# A nanobody against the acidic helix of a phosphomannomutase

The most distinctive residue of this site is an arginine, a positive side chain on a helix otherwise rich in aspartate. The helix belongs to a phosphomannomutase from Halorubraceae, an enzyme of the family that interconverts mannose 6-phosphate and mannose 1-phosphate. The binder is a nanobody. Structures and outcomes alike are in silico predictions, the outcomes read from a model's score of the interface; nothing here is measured.

Target sequence: MTALVAAEGSLAEQVASVTTYPIQRRSIEADDKAAVMERVAETLRDAYDDVTAIDGVRVSTADGWALVRPSGTQPLIRITAEAKTESTADDLLAATVDRVEAARE

Starting nanobody sequence: QVQLQESGGGLVQPGGSLRLSCAASGDTSSIRVMGWYRQSPGKQRELVATILRDGSTDHVYSVKGRFTISRENAKNAWYLQMNSLKPEDTGVYYCHARLSLSSSSWGQGTQVTVSS

Co-folded model of the target and the binder:
């Protein structure tokens, strides 16, 4: 990190200049991770305009983003969601869980 | 626990319209995500549309502009308005409620058949 922080403002101003967003995570069992990931990528590209598949499948929306990744060693699919509020991150995570579960069967 | 009951399916000609309803009972205040799914013969069940607690909606590309998910809070009911129906929309339509990361509920399904 090479960011320069101006220390001359008030503490409230310094804190306001650093924004962090809540992140929520969930792991779901999947025996055939490759097949599940392929179906997830297909269904997410069908539903959303902003989907990337570099290291897993990432969806970005106006409210936040979600990432679906296979675990390297375990029979698990890992889901991460980040949004501006905890409630929005929870709901985005829940919606993404629905898509992974649908892809498993 | 939440119980879901779909209705409004039927046989319709191409270009026609149907409105599906999903009535929810039980612990409906716990519902975080509602979705409509469909399953064509020989295919996996696929998501069609979702609506979140804040009212934001998403629809799959194949139905955008034709289908609209909505909610009527006073009746604990969710709807899928389906316009400009095509034969490829044929299938069993299910509503699905996500209550928590480990808890969800499905309806029994309602058949939609689009045939000339």
């Amino acid at each position: 990190m090479t960011a320069l922080v101006a220390a001359e403002g008030s503490l409230a101003e310094q804190v306001a200049s650093v924004t962090t967003y809540p992140i929520q995570r969930r792991s779901i069992e999947a025996d055939d991770k490759a097949a599940v990931m392929e179906r997830v990528a297909e269904t997410l590209r069908d539903a959303y305009d902003d989907v990337t598949a570099i290291d897993g499948v990432r969806v970005s929306t106006a409210d936040g983003w979600a990432l679906v990744r296979p675990s390297g060693t375990q029979p698990l699919i890992r889901i991460t969601a980040e949004a501006k509020t905890e409630s929005t991150a929870d709901d985005l995570l829940a919606a993404t869980v629905d898509r992974v579960e649908a892809a498993r069967e | 626990q939440v119980q879901l009951q779909e209705s409004g399916g039927g046989l319709v000609q191409p270009g026609g319209s149907l409105r599906l309803s999903c009535a929810a009972s039980g612990d409906t205040s716990s519902i975080r995500v509602m979705g409509w799914y469909r399953q064509s013969p020989g295919k996996q069940r696929e998501l069609v549309a979702t609506i979140l607690r804040d009212g934001s909606t998403d629809h799959v590309y194949s139905v955008k502009g034709r289908f609209t998910i909505s909610r009527e809070n006073a009746k604990n009911a969710w709807y899928l308005q389906m316009n400009s129906l095509k034969p490829e929309d044929t299938g069993v339509y299910y509503c699905h409620a996500r209550l928590s990361l480990s808890s969800s509920s499905w309806g029994q399904g309602t058949q939609v058949t689009v045939s000339s």

Residues are numbered sequentially along each chain, so nanobody positions may differ from antibody schemes. The arginine is target Arg99. Around it lie Asp90, Asp91 and Asp98, with Ala94 and Ala95 forming a small greasy patch. Tyr48, Asp63 and Arg26 belong to neighboring parts of the target surface.

In the starting pose, the nanobody's Arg53 and Arg98 face target acids, Val33 and Leu101 cover greasy ground, and Leu47 lies against Arg99. Each candidate below changes the incumbent, the best design so far.

## CDR2 beside Tyr48

The first candidate changes aspartate 58 to serine. In the incumbent, Asp58 sits in CDR2 and rests against target Tyr48. The change is predicted to improve binding by a large margin, and the candidate becomes the incumbent. Ser58 keeps its place against Tyr48 and adds hydrogen bonds to Arg99 and to the backbone of Ala47. A likely reason is that a small, polar serine can form these bonds without bringing another negative charge to an acidic surface.

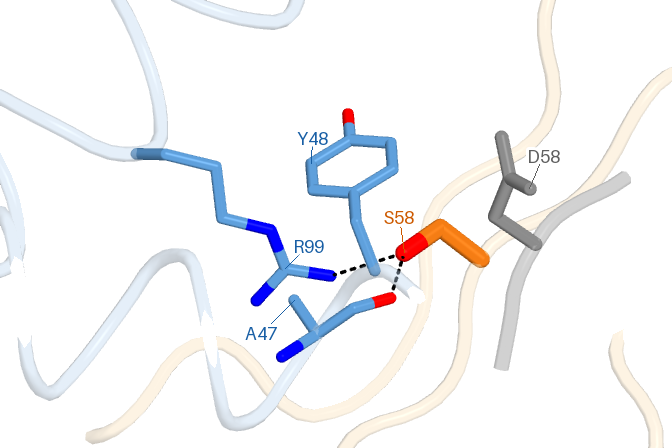
Close-up of aspartate 58 to serine, with the old side chain gray, the new one orange, and target residues Ala47, Tyr48 and Arg99 blue. These views use one predicted model apiece and draw its polar contacts as dashes; the text follows the consensus of the predictions, so the two can differ.

## Position 98 in CDR3

The next candidate changes arginine 98 to aspartate. Arg98 lies against target Asp98 and forms salt bridges with Asp98 and Glu101. The predicted effect is strongly negative, and the incumbent stays. The model finds no dependable placement for this variant, so its new contacts cannot be read. The probable problem is charge: an acid now faces acids where a positive side chain stood.

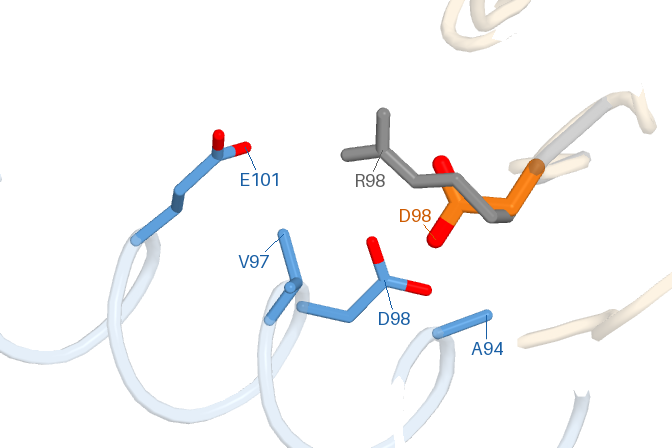
Close-up of arginine 98 to aspartate, laid onto the earlier design's pose, with target residues Ala94, Val97, Asp98 and Glu101.

At the same position, another candidate changes arginine 98 to glycine, removing the side chain that reaches Asp98 and Glu101. This, too, is computed to be highly unfavorable, and the incumbent is kept. Again the predicted pose is too uncertain to interpret. Glycine adds no negative charge, so the loss of the arginine's positive charge may be costly in itself.

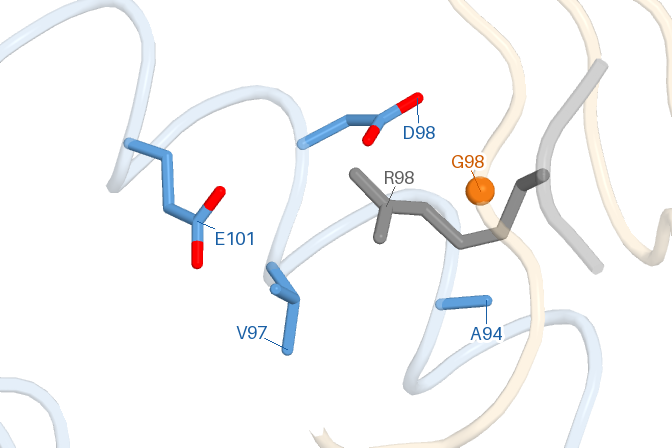
Close-up of arginine 98 to glycine, with target residues Ala94, Val97, Asp98 and Glu101.

## The middle of CDR2

Here the change is leucine 52 to arginine. Leu52 rests against target Asp91 and Ala95, where the acidic and greasy parts of the helix meet. The candidate is predicted to bind much more weakly and is not carried forward. No reliable set of new contacts emerges. Arginine could in principle attract Asp91, but its length and charge probably suit the space beside Ala95 poorly.

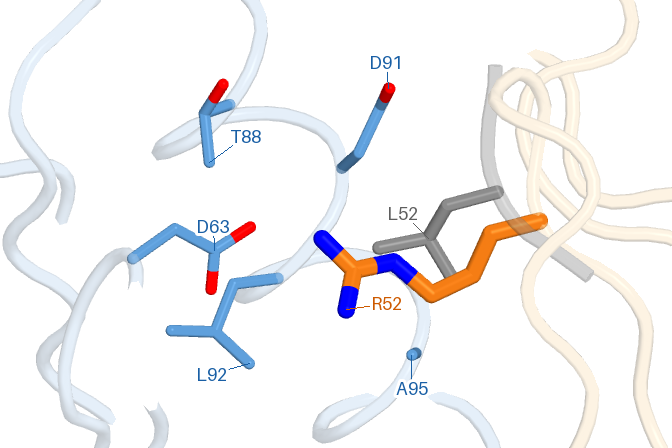
Close-up of leucine 52 to arginine, with target residues Asp63, Thr88, Asp91, Leu92 and Ala95.

One position along, arginine 53 becomes tyrosine. Arg53 hydrogen-bonds to target Ser87 and forms a salt bridge with Asp91. Replacing it is predicted to impair binding severely, so the incumbent remains. The variant's pose is not trustworthy enough to show what Tyr53 touches. Tyrosine can hydrogen-bond, but it is neutral and cannot replace the salt bridge, which is the likeliest loss.

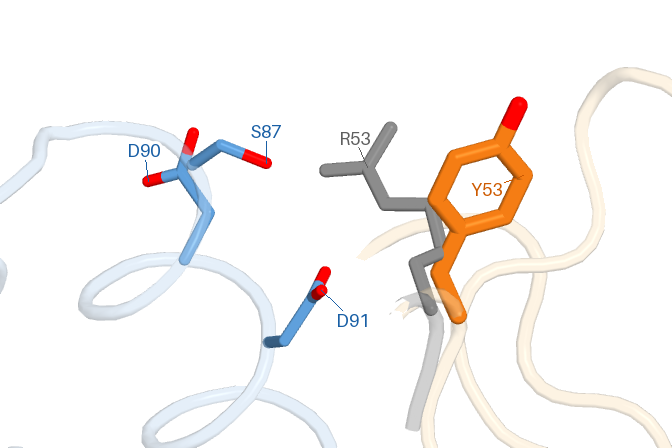
Close-up of arginine 53 to tyrosine, with target residues Ser87, Asp90 and Asp91.

## CDR1 over the alanines

In CDR1, valine 33 changes to methionine. Val33 nestles against target Ala94 and Ala95, a match of small greasy surfaces. The predicted effect is negative and large, leaving the incumbent in place. The model offers no settled pose from which to read Met33's contacts. Since methionine is also greasy, its greater length is the more plausible difficulty.

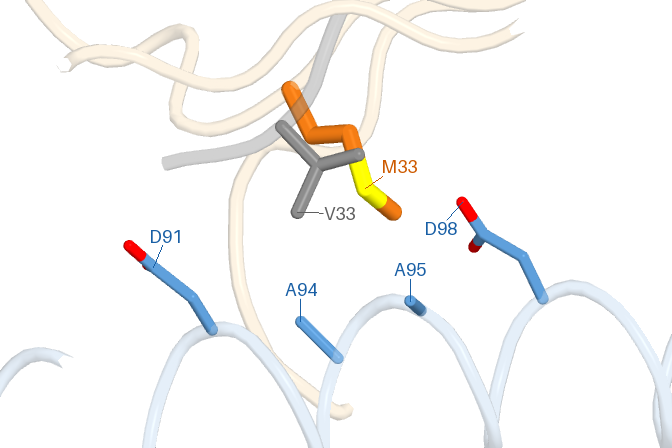
Close-up of valine 33 to methionine, with target residues Asp91, Ala94, Ala95 and Asp98.

Two neighboring changes then come together: arginine 32 to glycine and valine 33 to tyrosine. Arg32 forms a salt bridge with target Asp90 and lies against Ala94, while Val33 covers Ala94 and Ala95. The pair is computed to be unfavorable, and the incumbent stands. Gly32 has only a faint contact with Asp91. Tyr33 reaches Asp91, Ala94, Ala95 and Asp98, with a hydrogen bond to Asp98, yet Leu47 loses its contacts with Asp98 and the Arg99 backbone. Losing the positive charge of Arg32 may contribute, but the two changes cannot be separated here.

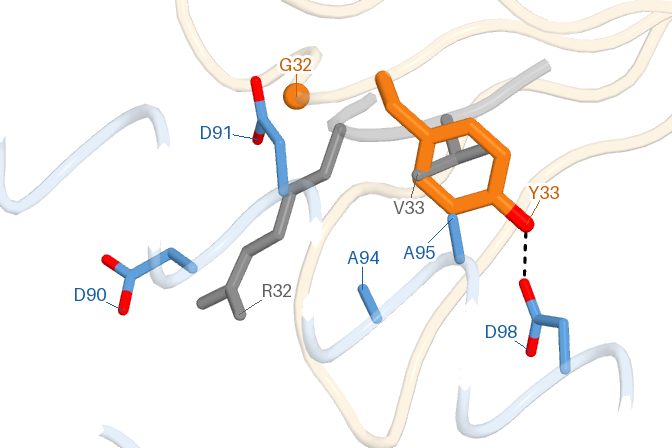
Close-up of valine 33 to tyrosine and arginine 32 to glycine, with target residues Asp90, Asp91, Ala94, Ala95 and Asp98.

## The CDR3 tip near Arg26

Leucine 101 to isoleucine is the next change. Leu101, in CDR3, lies against target Arg26, Leu93 and Ala94. The predicted effect is neutral, and the incumbent is retained. Ile101 keeps all three contacts and also meets Val97. The two side chains are similar in size and greasiness, which probably explains the small difference.

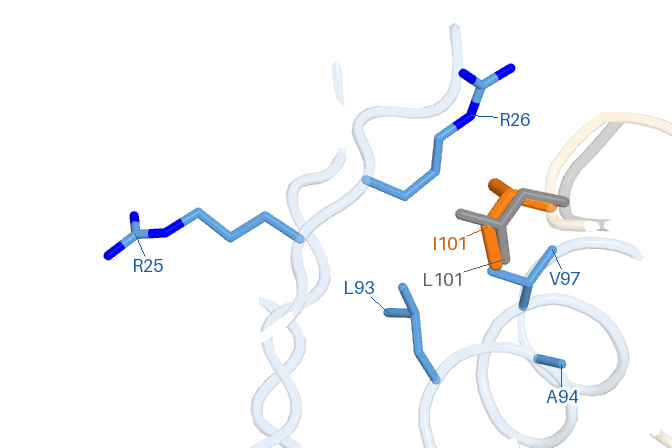
Close-up of leucine 101 to isoleucine, with target residues Arg25, Arg26, Leu93, Ala94 and Val97.

Beside it, serine 102 changes to leucine. Ser102 makes only a marginal contact with target Arg26. The candidate is predicted to bind far more weakly, and it is set aside. Leu102 does lie against Arg26, but elsewhere Leu47 loses its contacts with Asp98 and the Arg99 backbone, and Leu52 moves off Ala95. A greasy side chain offers no charge partner to Arg26, although that alone may not account for so large a drop.

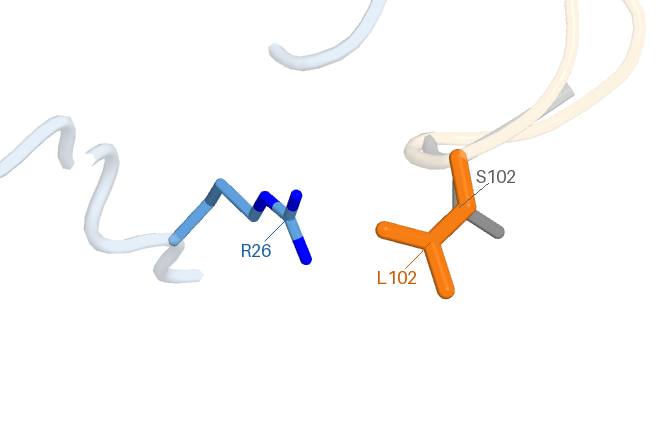
Close-up of serine 102 to leucine, with target residue Arg26.

The following candidate pairs methionine 34 to valine with serine 102 to aspartate. Met34 has no lasting contact with the target, and Ser102 still only grazes Arg26. Together the changes are predicted to improve binding, and the candidate becomes the incumbent. Val34 also makes no lasting target contact, while Asp102 forms a salt bridge with Arg26. That attraction of opposite charges is a plausible source of the gain, but no candidate tests either change alone, so the credit remains shared.

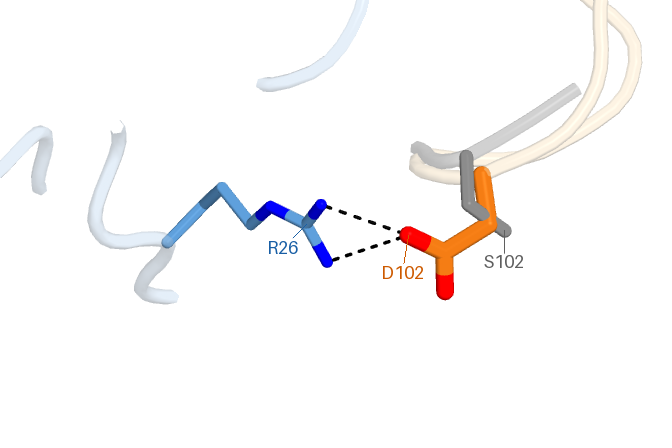
Close-up of serine 102 to aspartate, with target residue Arg26.

## CDR2 and CDR3 among the acids

Next, aspartate 54 changes to asparagine. Asp54 sits in CDR2 close to target Asp63, placing two negative charges near each other. The change is computed to be favorable, and this candidate is carried forward as the incumbent. Asn54 hydrogen-bonds to Asp63, Ser56 gains a bond to the same residue, and Val33 now also touches Asp91; Leu52 gives up its contact with Ala95. Relief of the repulsion between like charges is the simplest explanation.

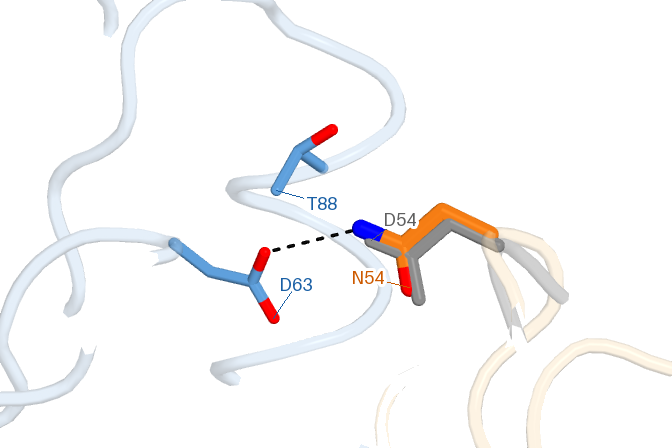
Close-up of aspartate 54 to asparagine, with target residues Asp63 and Thr88.

Another pair joins threonine 50 to serine and arginine 98 to isoleucine. Thr50 only brushes target Arg99, whereas Arg98 lies against Asp98 and forms a salt bridge with it. The predicted effect is strongly negative, and the incumbent does not change. Ser50 is no closer to Arg99 than threonine was. Ile98 rests against Ala94 and Asp98 but has no salt bridge, and Leu47 loses its contacts with Asp98 and the Arg99 backbone. The missing positive charge is a likely factor, though the contribution of Ser50 is not isolated.

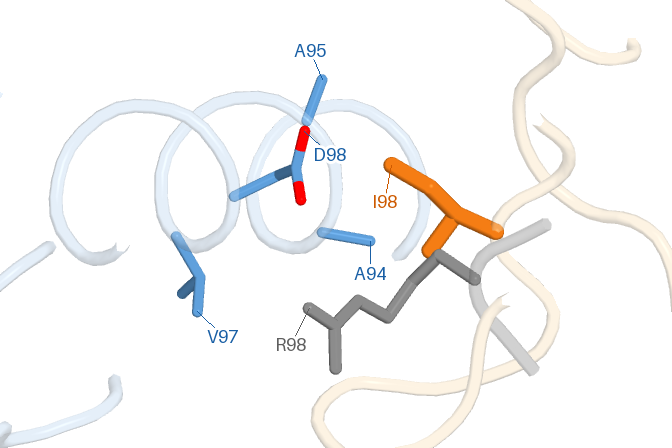
Close-up of arginine 98 to isoleucine, with target residues Ala94, Ala95, Val97 and Asp98.

## Larger side chains across the helix

Valine 33 to tyrosine now appears alone. In the current incumbent, Val33 lies against target Asp91, Ala94 and Ala95. The change is predicted to impair binding severely, so the incumbent holds. Tyr33 covers both alanines and hydrogen-bonds to Asp98, but Arg53 loses its bond to Ser87, Ser58 its bond to Arg99, and Leu47 its contact with Asp98. Tyrosine's greater bulk may disturb these neighbors, outweighing its own new bond.

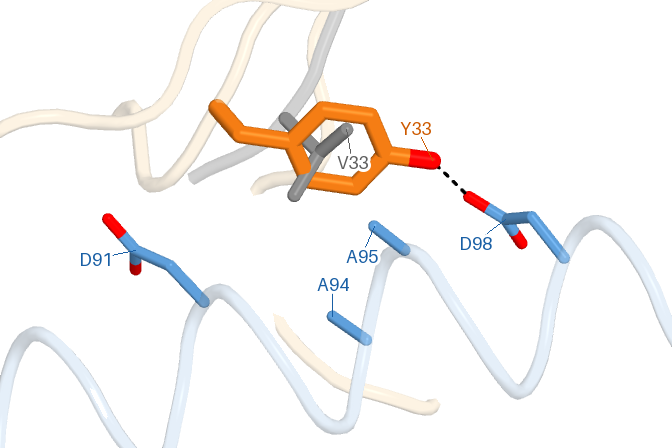
Close-up of valine 33 to tyrosine, with target residues Asp91, Ala94, Ala95 and Asp98.

In CDR2, leucine 52 changes to tyrosine. Leu52 rests against target Asp91. The candidate is predicted to bind more weakly, and the incumbent is unchanged. Tyr52 hydrogen-bonds to Tyr48 and Arg99 and lies against Asp91 and Ala95, so its own contacts do not explain the result. However, Ser58 loses its bond to Arg99, and Leu47 its contacts with Asp98 and the Arg99 backbone. The larger aromatic side chain may be displacing useful neighbors.

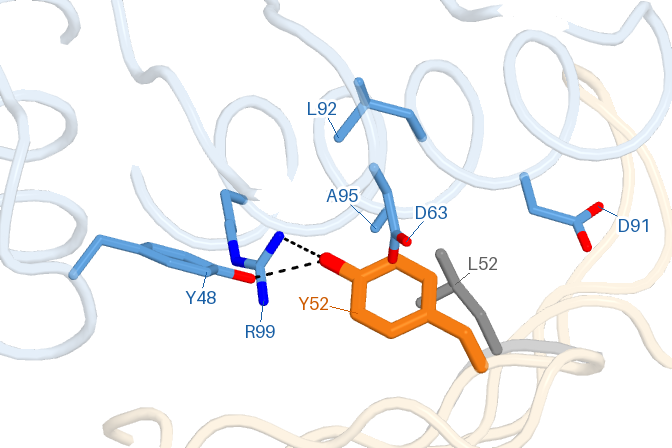
Close-up of leucine 52 to tyrosine, with target residues Tyr48, Asp63, Asp91, Leu92, Ala95 and Arg99.

## Charges and the outer part of CDR1

This candidate combines arginine 32 to glutamate with arginine 98 to tyrosine. Arg32 now only skims target Asp90 and Asp91; Arg98 keeps its salt bridge with Asp98. The pair is computed to be highly unfavorable, and the incumbent stays. The variant has no dependable pose, so its contacts remain unknown. Removing two positive charges and adding a negative one probably suits this acidic helix badly, but the separate costs are unresolved.

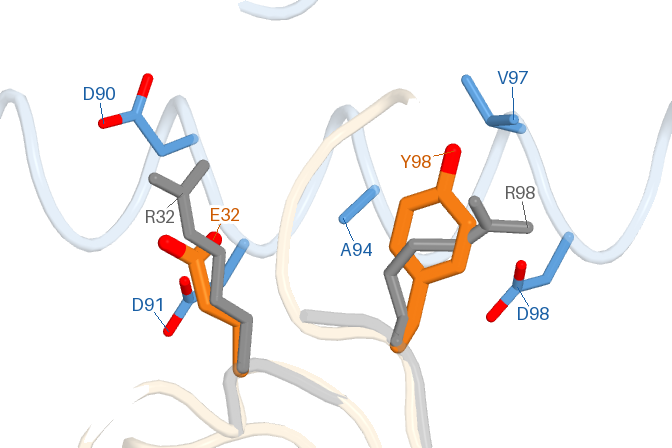
Close-up of arginine 98 to tyrosine and arginine 32 to glutamate, laid onto the earlier design's pose, with target residues Asp90, Asp91, Ala94, Val97 and Asp98.

Serine 29 to phenylalanine changes another CDR1 position. Ser29 has no lasting contact with the target. The predicted effect is negligible, and the incumbent is kept. Phe29 finds no lasting contact either, which fits the flat result: the added aromatic surface appears to lie outside the interface.

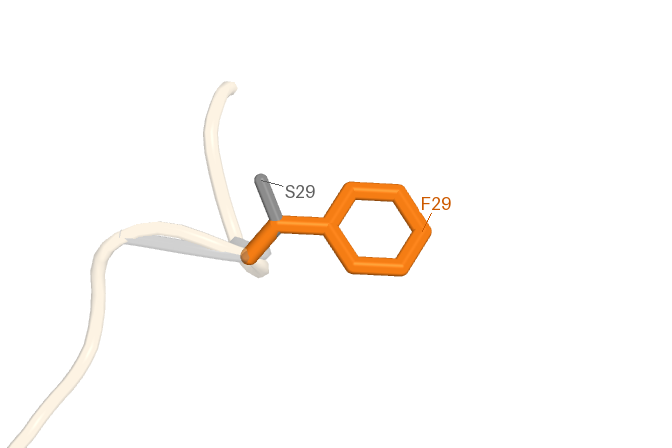
Close-up of serine 29 to phenylalanine, with no target residue near enough to be drawn.

## The best design

The overall best is the candidate that introduced asparagine 54. It carries that change together with serine 58, valine 34 and aspartate 102, and is predicted to bind far more tightly than the starting design.

Final nanobody sequence: QVQLQESGGGLVQPGGSLRLSCAASGDTSSIRVVGWYRQSPGKQRELVATILRNGSTSHVYSVKGRFTISRENAKNAWYLQMNSLKPEDTGVYYCHARLSLDSSSWGQGTQVTVSS

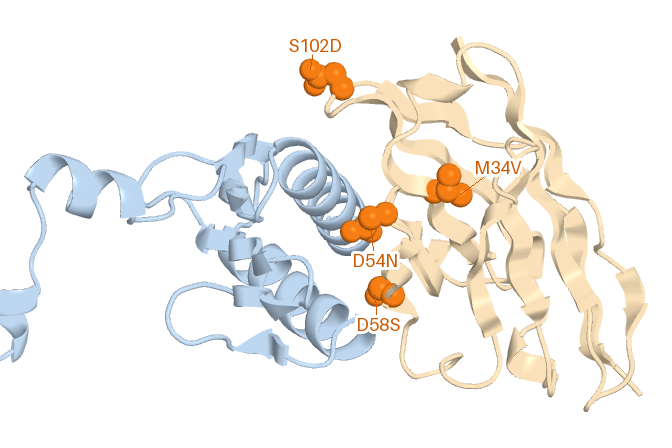
The whole final complex, with the target pale blue, the nanobody pale orange, and the side chains that differ from the start shown as orange spheres.

## What this target wants from a binder

The predictions favor positive side chains facing the acidic helix. Arg98 pairs with target Asp98, and every replacement tried there is strongly unfavorable, although two of the four come with a second change. Arg53 pairs with Asp91, and its one replacement, a neutral tyrosine, also fares badly. Arg32 is less certain because it never changes alone.

Over the helix's greasy patch, the predictions favor a compact Val33; methionine and tyrosine both do worse. Leu52 likewise outperforms arginine and tyrosine. At position 101, leucine and isoleucine appear interchangeable.

Around the edges, polarity and charge need closer matching. Ser58 suits the ground between Tyr48 and Arg99, and Asn54 suits Asp63 better than an acid does. Near Arg26, an acid at position 102 looks promising, though its gain is shared with Val34, while leucine is unfavorable.

Framework Leu47 deserves protection too. It is never changed itself, but it loses its contact with Asp98 in every weakened candidate whose pose can be read. The predictions therefore advise against acids facing the aspartates, against losing the arginines that pair with them, and against bulky side chains that gain a bond of their own while disturbing their neighbors.